The target is a dinitrogenase iron-molybdenum cofactor biosynthesis domain-containing protein from Planctomycetota, or possibly one domain of it: MKVAISVWQNKISSVFDFADKLLLIDLENGIEKSRKEITLTEQSGPERAARLRRLGVHVLICGAISRALAEMLTSSGIQVLSFLAGSTEQILAAYKTGNLSLPQYALPNVWVGAPRGFRRRRARRGRRR

The starting binder is a nanobody of 123 residues: QVQLVESGGGLVQAGGSLRLSCAASGATSRFYYDTWFRQAPGKEREFVAAVDRSDGSTTYLPSVKGRFTISRDNAKNTVYLQMSSLKPEDTAVYYCGGGEPYPGVISGFVIYWGQGTQVTVSS

The predicted pose of the binder on its target:
């Protein structure tokens, strides 16, 4: 499985539509087999989507993404995990362990789209609201 | 069709204030968040502020917290960024954005962008 992470200076790039670099990671059964950083020179959304298709990307991990670009990627069968923030290594580790839904990884450091199950596991007995 | 149009940018001295506006039109009732981003020359576009439409809670880039205030006027379908105590490092093009869920985007949102408004803070 090939995972692309949109990066800037060791952090998730804030907006994929304008990102300059991808970290490409080959995962097999949750184990990292290889990685390389590539430069995105494509300027338009359609060209960026075509590049990710040619690279064989299965999953894109990024910050903000426009609807038009997200549509092109998802219609090509690429899964998109968007609105994430933090260091590249923290995000990758969280992805490998299934913890990306935690609020600390959400741009703008606010919980966005986290599963309800995260919140429902807290004990509610005795809380006053 | 969604359209976002920013206004209120300009040249201001350090320590000054500006109020940015973002007028939205089209199918924007689906937005869960209204946002402001900014982009300085040679830098990536960075998050500045967001307001959650459901509960009005706000989030800010740490370097602007206490100086900038995001707000929304539902009747005018307009989002504001009140900027005060401006510094030269706040010089950027400011973009408003609206975030909504999209099928096939897991654990996140897609964003719509405006065209941007220039803010220049002179020392």
């Amino acid at each position: 499985m090939k995972v692309a992470i949109s990066v800037w200076q060791n952090k998730i790039s804030s907006v994929f539509d304008f990102a300059d670099k991808l970290l490409l990671i080959d995962l097999e059964n949750g184990i990292e087999k290889s990685r390389k950083e590539i430069t995105l020179t494509e300027q338009s959304g359609p060209e960026r989507a075509a590049r990710l298709r040619r690279l064989g990307v299965h999953v894109l991990i990024c910050g903000a993404i426009s609807r038009a670009l997200a549509e092109m990627l998802t219609s090509s069968g690429i899964q998109v995990l968007s609105f994430l923030a933090g260091s590249t290594e923290q995000i990758l580790a969280a992805y490998k362990t299934g913890n990306l839904s935690l609020p600390q990884y959400a741009l703008p450091n606010v919980w966005v789209g986290a599963p309800r199950g995260f919140r429902r596991r807290r004990a509610r007995r005795g809380r006053r609201r | 069709q969604v359209q976002l149009v920013e206004s209120g940018g300009g040249l201001v001295q350090a320590g000054g204030s500006l109020r940015l506006s973002c007028a939205a039109s089209g199918a924007t009732s689906r937005f869960y968040y209204d946002t402001w981003f900014r982009q300085a020359p040679g830098k990536e576009r960075e998050f500045v502020a967001a307001v959650d439409r459901s509960d009005g809670s706000t989030t800010y880039l740490p370097s602007v917290k206490g100086r900038f205030t995001i707000s929304r006027d539902n009747a005018k379908n307009t989002v504001y960024l009140q900027m005060s105590s401006l510094k030269p490092e706040d010089t950027a093009v400011y973009y408003c954005g609206g975030g909504e869920p999209y099928p096939g985007v897991i654990s996140g949102f897609v964003i719509y962008w405006g065209q941007g408004t220039q803010v220049t803070v002179s020392s």

The site on the target spans a strand bearing Q79, V80 and L81, the adjoining S82 and F83, a helical face carrying R67, A70, E71 and T74, and loops that include V15, I65, L100 and F118. Numbering is sequential along each chain, and edits always name binder residues. All structures and changes in binding described here come from computation rather than experiment.

In the first step, G104M, placed in CDR3 of the starting design, shifts predicted binding unfavorably. The glycine only grazes target T74 and V80, whereas methionine rests against T74, and binder E100 gains a salt bridge to target R67. These added contacts do not explain the loss, which may reflect a need for glycine's flexibility.

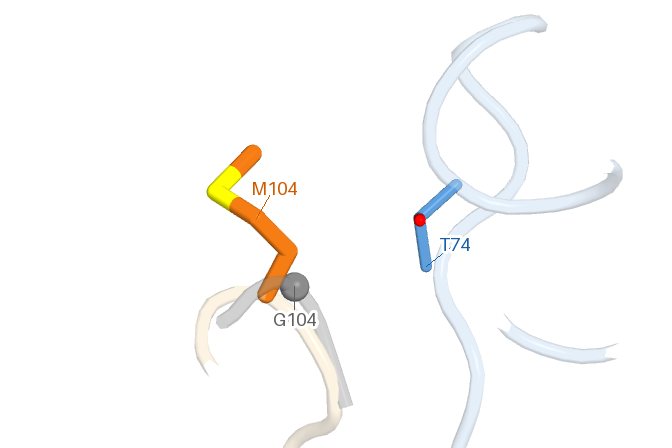
G104M beside target T74, with the old side chain gray, the new one orange and target residues blue. Dashes in these pictures mark polar contacts in a single prediction; a bond that most other predictions lack is treated as absent in the text.

The pair S107T and V110D is computed to be strongly unfavorable. Beforehand, binder S107 skims target L81 and S82, and binder V110 lies against target R67. The variant cannot be placed reliably on the target, so there are no new contacts to interpret, and neither edit can be blamed alone.

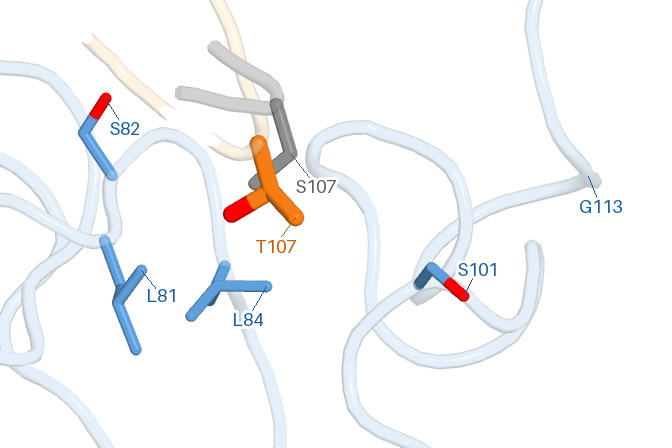
S107T with target L81, S82, L84 and S101.

In the modelling, D52E with S107M appears to boost binding, and both enter the working design. Binder position 52, in CDR2, makes no lasting contact before or after. The methionine reaches target L81, L100 and S101 and forms a backbone hydrogen bond with S82. Filling this largely nonpolar patch is the likelier cause, although the edits are not separated.

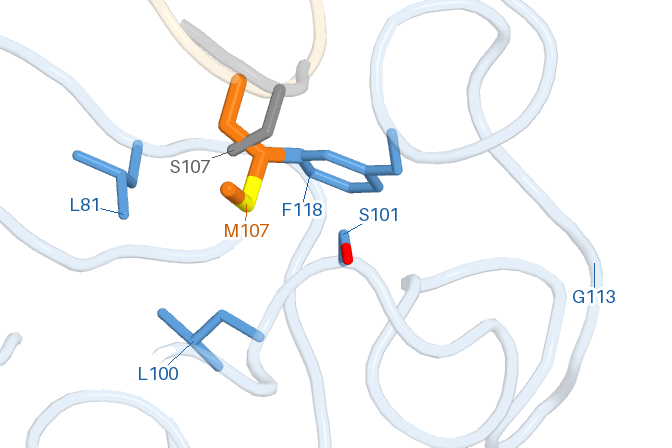
S107M among target L81, L100, S101 and F118.

Variant I106P shows a loss in predicted affinity. Proline preserves the isoleucine's contacts with target Q79 and L81, but it has no amide hydrogen, and the backbone hydrogen bond to target V80 disappears. Binder G104 also loses its bond to V80, suggesting a looser pairing with the target strand.

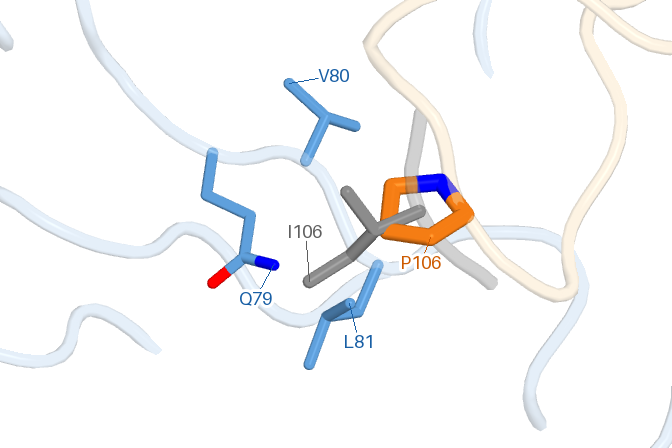
I106P alongside target Q79, V80 and L81.

If the binder undergoes Y33H and G108S, its complex is expected to form much less readily. Both positions go from marginal contact to lying against target F83, and the serine hydrogen bonds to the backbone of target S82. However, the binder shifts, and its G104 and M107 lose their backbone bonds to target V80 and S82, which may outweigh the gains.

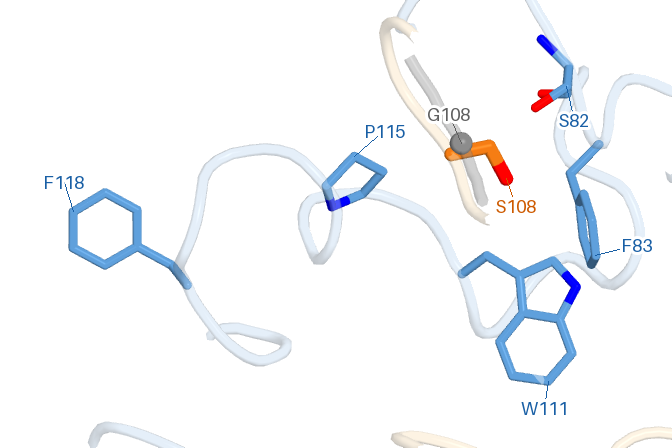
G108S near target S82, F83 and W111.

F109H, introduced into the working design, moves predicted binding in an unfavorable direction. Phenylalanine lies against target F83 and P115 while its backbone bonds to S82; the smaller, more polar histidine only brushes them. Binder M107 also loses its backbone bond to target S82, so the phenyl ring may help seat this stretch of CDR3.

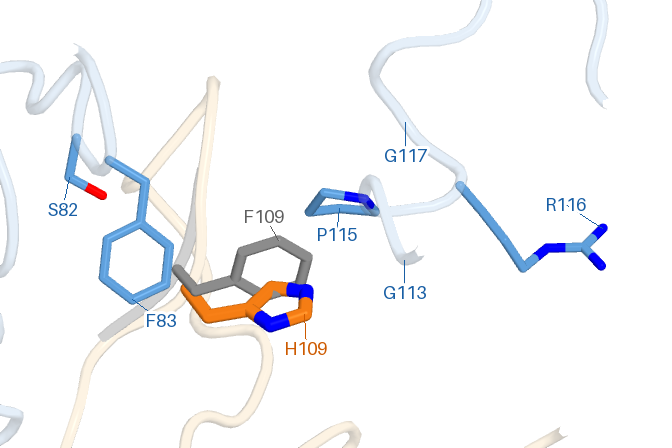
F109H near target S82, F83 and P115.

For Y32W with Y102R, the prediction is strongly unfavorable. In CDR1, tryptophan exchanges a contact with target R116 for G113 and A114. In CDR3, a tyrosine resting on target R67 and E71 gives way to a positive charge close to R67. Repulsion is plausible, though its share of the loss is not isolated.

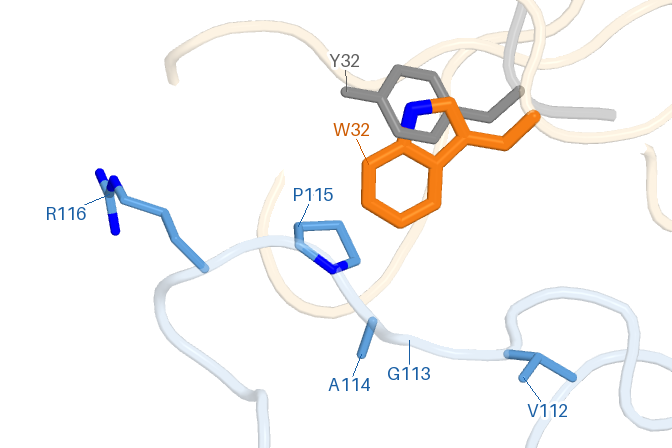
Y32W beside target G113, A114 and R116.

According to the computation, G99L appears to strengthen binding, and it is carried forward. Glycine makes no stable contact here, while leucine reaches the ring of target F83. This hydrophobic contact seems to outweigh those that binder F37 loses with target V15 and A64, and binder T59 with target P108.

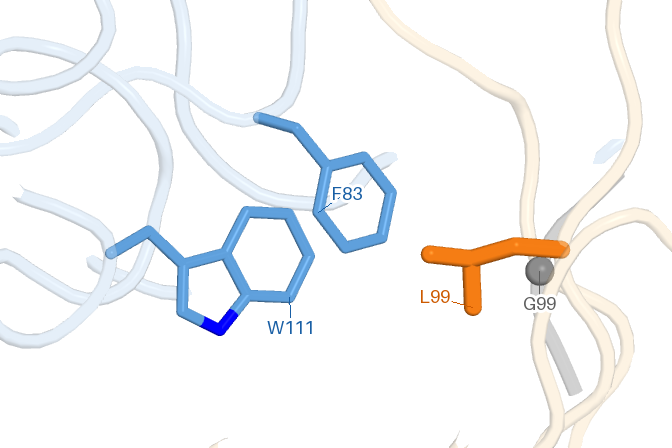
G99L with target F83 and W111.

The variant carrying Y33P and F109L shows a large loss in predicted affinity. Binder position 33 has no persistent contact either way, and leucine retains the phenylalanine's contacts with target S82 and F83. Yet the binder moves, and its G104 loses the backbone bond to target V80. Either a constrained CDR1 or the missing aromatic ring could be responsible.

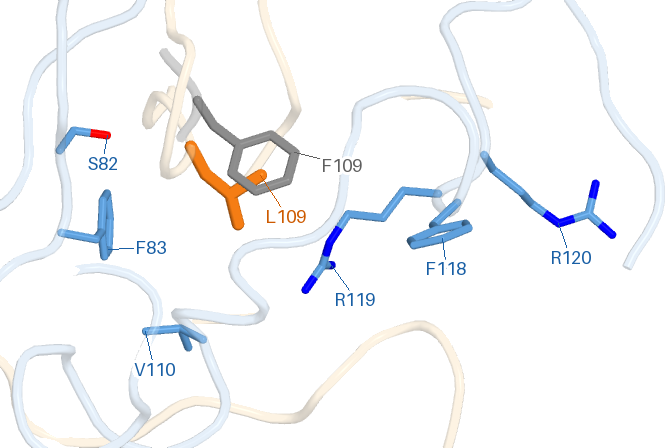
F109L near target S82, F83 and F118.

With M107I, the complex is expected to form more readily, and the edit joins the working design. Isoleucine keeps the methionine's contacts with target L81, L100 and S101 and adds to its backbone hydrogen bonding with S82. A stiffer, β-branched side chain may favor the extended backbone that this pairing requires.

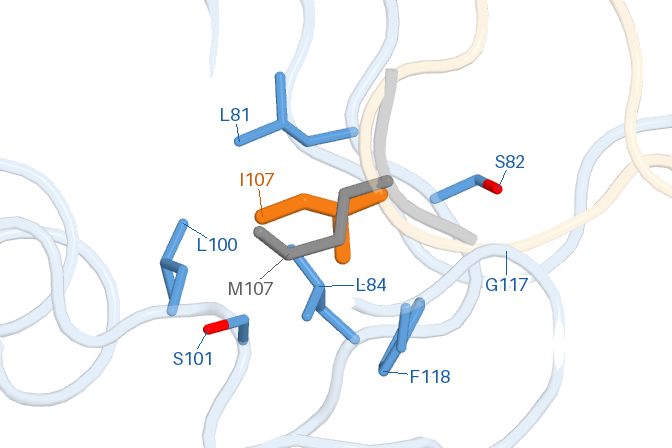
M107I among target L81, S82, L100 and S101.

G104Y and G108L, placed together in the working design, shift predicted binding sharply for the worse. The tyrosine gives up the glycine's backbone bond to target V80 and finds no steady partner. Leucine replaces a light touch on target S82 with contacts to A70 and V80. The binder is displaced, bringing its R30 near the like-charged target R67, perhaps because the loop cannot accommodate the bulk.

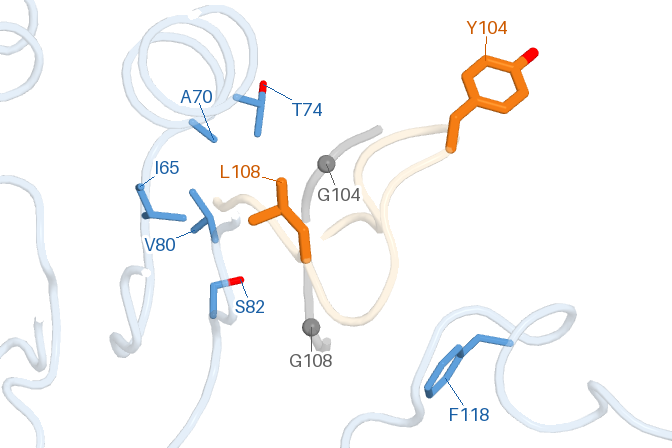
G108L and G104Y with target A70, T74, V80 and S82.

G108Y on its own is predicted to be strongly unfavorable. Where glycine scarcely meets target S82, tyrosine contacts target S82, F83, L84, A106 and F118 and bonds to the backbone of S101. Binder I107 meanwhile loses contact with S101. The ring may disturb its neighbor, or the loop may need a conformation that glycine adopts most easily.

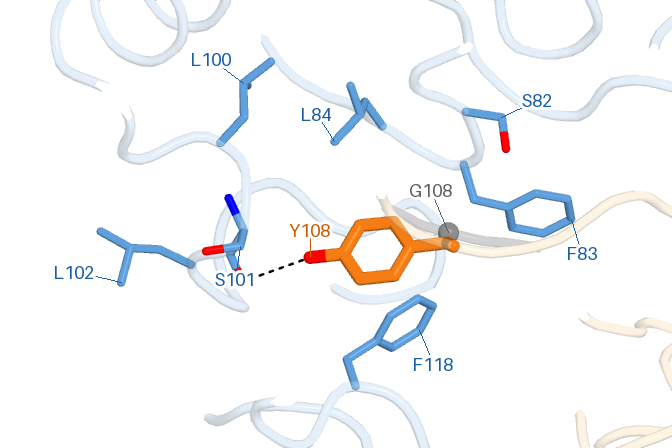
G108Y among target S82, F83, L84, S101 and F118.

As modelled, E52Q with I106P appears to improve binding, and both are retained. Binder position 52 still has no steady contact. Proline keeps target Q79, adds L81 and again forfeits the backbone bond to V80. Since I106P alone is unfavorable earlier, the difference may lie in E52Q or in the binder's newly acquired L99 and I107; the contacts do not settle which.

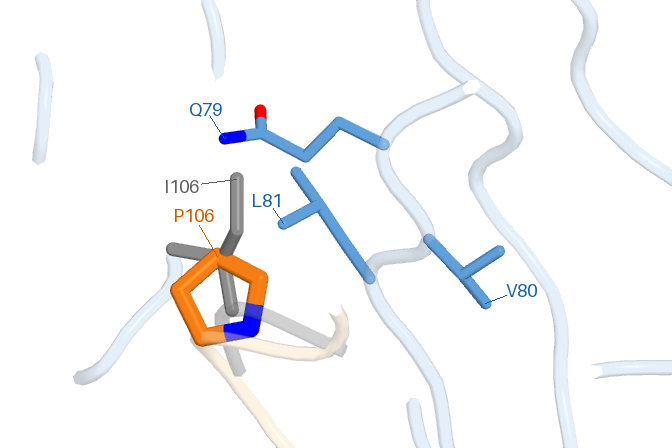
I106P against target Q79, V80 and L81.

Variant L99Y gives a large drop in computed affinity. Tyrosine keeps the leucine's contact with target F83 and also reaches target V110, but binder F37 parts from target A64, and binder V110 from target A70. The larger ring may wedge these surfaces apart, despite a new hydrogen bond from binder Y112 to target R67.

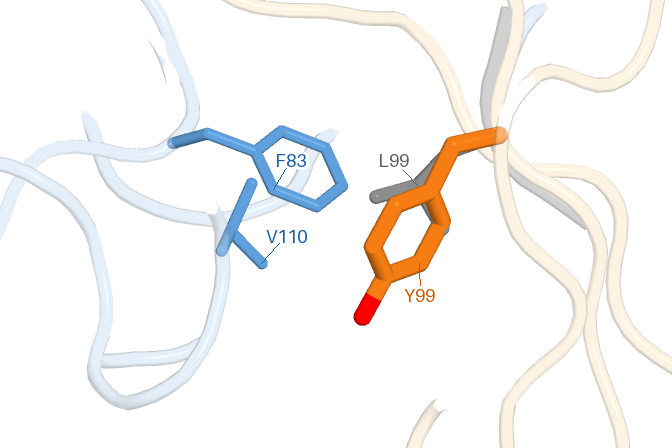
L99Y with target F83 and V110.

If the binder takes on Y102E, the complex is predicted to form far less readily. Tyrosine lies across target R67 and E71, whereas the glutamate variant yields no dependable arrangement. Together with the earlier pair containing arginine, this suggests that the oppositely charged target residues suit a neutral ring better than either charge.

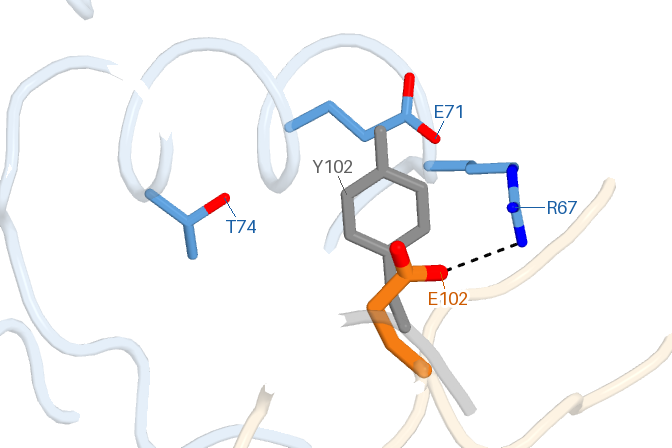
Y102E near target R67, E71 and T74.

F109A, set into the working design, shifts predicted binding very unfavorably. The backbone bond to target S82 survives, but alanine no longer reaches F83. The histidine variant and the pair containing leucine also fare worse than phenylalanine, consistent with a preference for a large, nonpolar aromatic side chain.

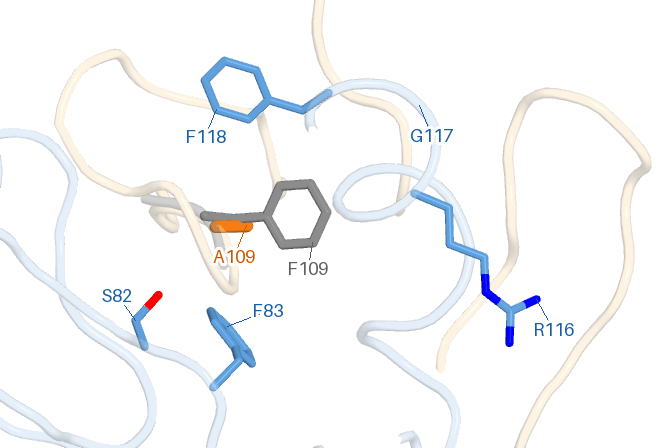
F109A beside target S82, F83 and F118.

The computed effect of I107L is strongly unfavorable. Leucine still meets target L81, L100 and S101, but loses the isoleucine's contact with F118 and its backbone bond to S82. Because the two side chains are isomers, the position of the branch seems to matter beyond hydrophobicity alone.

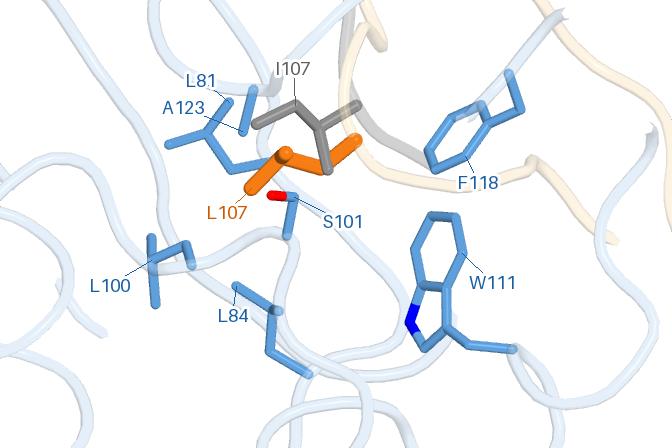
I107L among target L81, L100, S101 and F118.

In the prediction, I111Y appears to compromise binding. The backbone bonds to target I65 and R67 persist, but the side chain loses target F83, and binder F37 and V110 lose target A64 and A70, respectively. New contacts from binder W113 to target D17, F18 and S66 apparently do not compensate.

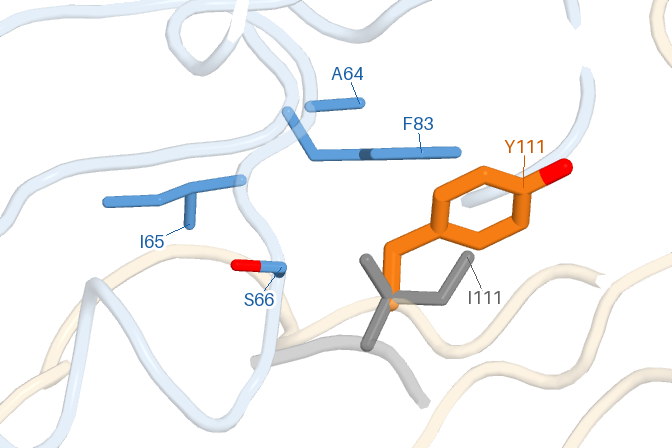
I111Y with target A64, I65, S66 and F83.

The best design, predicted to bind far better than the start, carries D52Q, G99L, I106P and S107I: QVQLVESGGGLVQAGGSLRLSCAASGATSRFYYDTWFRQAPGKEREFVAAVQRSDGSTTYLPSVKGRFTISRDNAKNTVYLQMSSLKPEDTAVYYCGGLEPYPGVPIGFVIYWGQGTQVTVSS

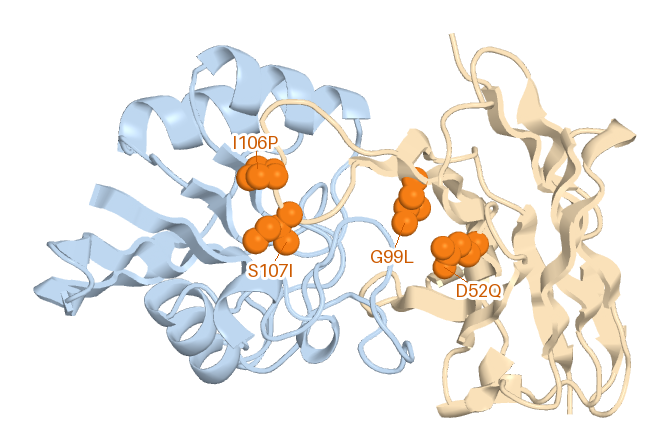
The whole final complex, with the target pale blue, the binder pale orange and side chains that differ from the start as orange spheres.

The predictions favor a binder whose CDR3 combines backbone hydrogen bonds with closely fitted nonpolar side chains. Binder G104 pairs with target V80, binder I107 and F109 with target S82, and binder I111 with target I65 and R67. Around target F83, the preferred binder residues are leucine at 99, phenylalanine at 109 and isoleucine at 111. The patch formed by target L81, L100 and F118 favors isoleucine at binder position 107, and target R67 and E71 favor a neutral tyrosine at 102. The binder's framework adds contacts, untested by any edit, through F37, E44, R45, F47 and W113.

The predictions argue against replacing the binder's glycines at 104 and 108, placing a charge at 102, shrinking 109, or putting tyrosine at 99 or 111. Proline at 106 is favored only in the company of other edits. Added side-chain contacts are a poor guide by themselves, particularly when they displace the binder or cost it backbone pairing with the target.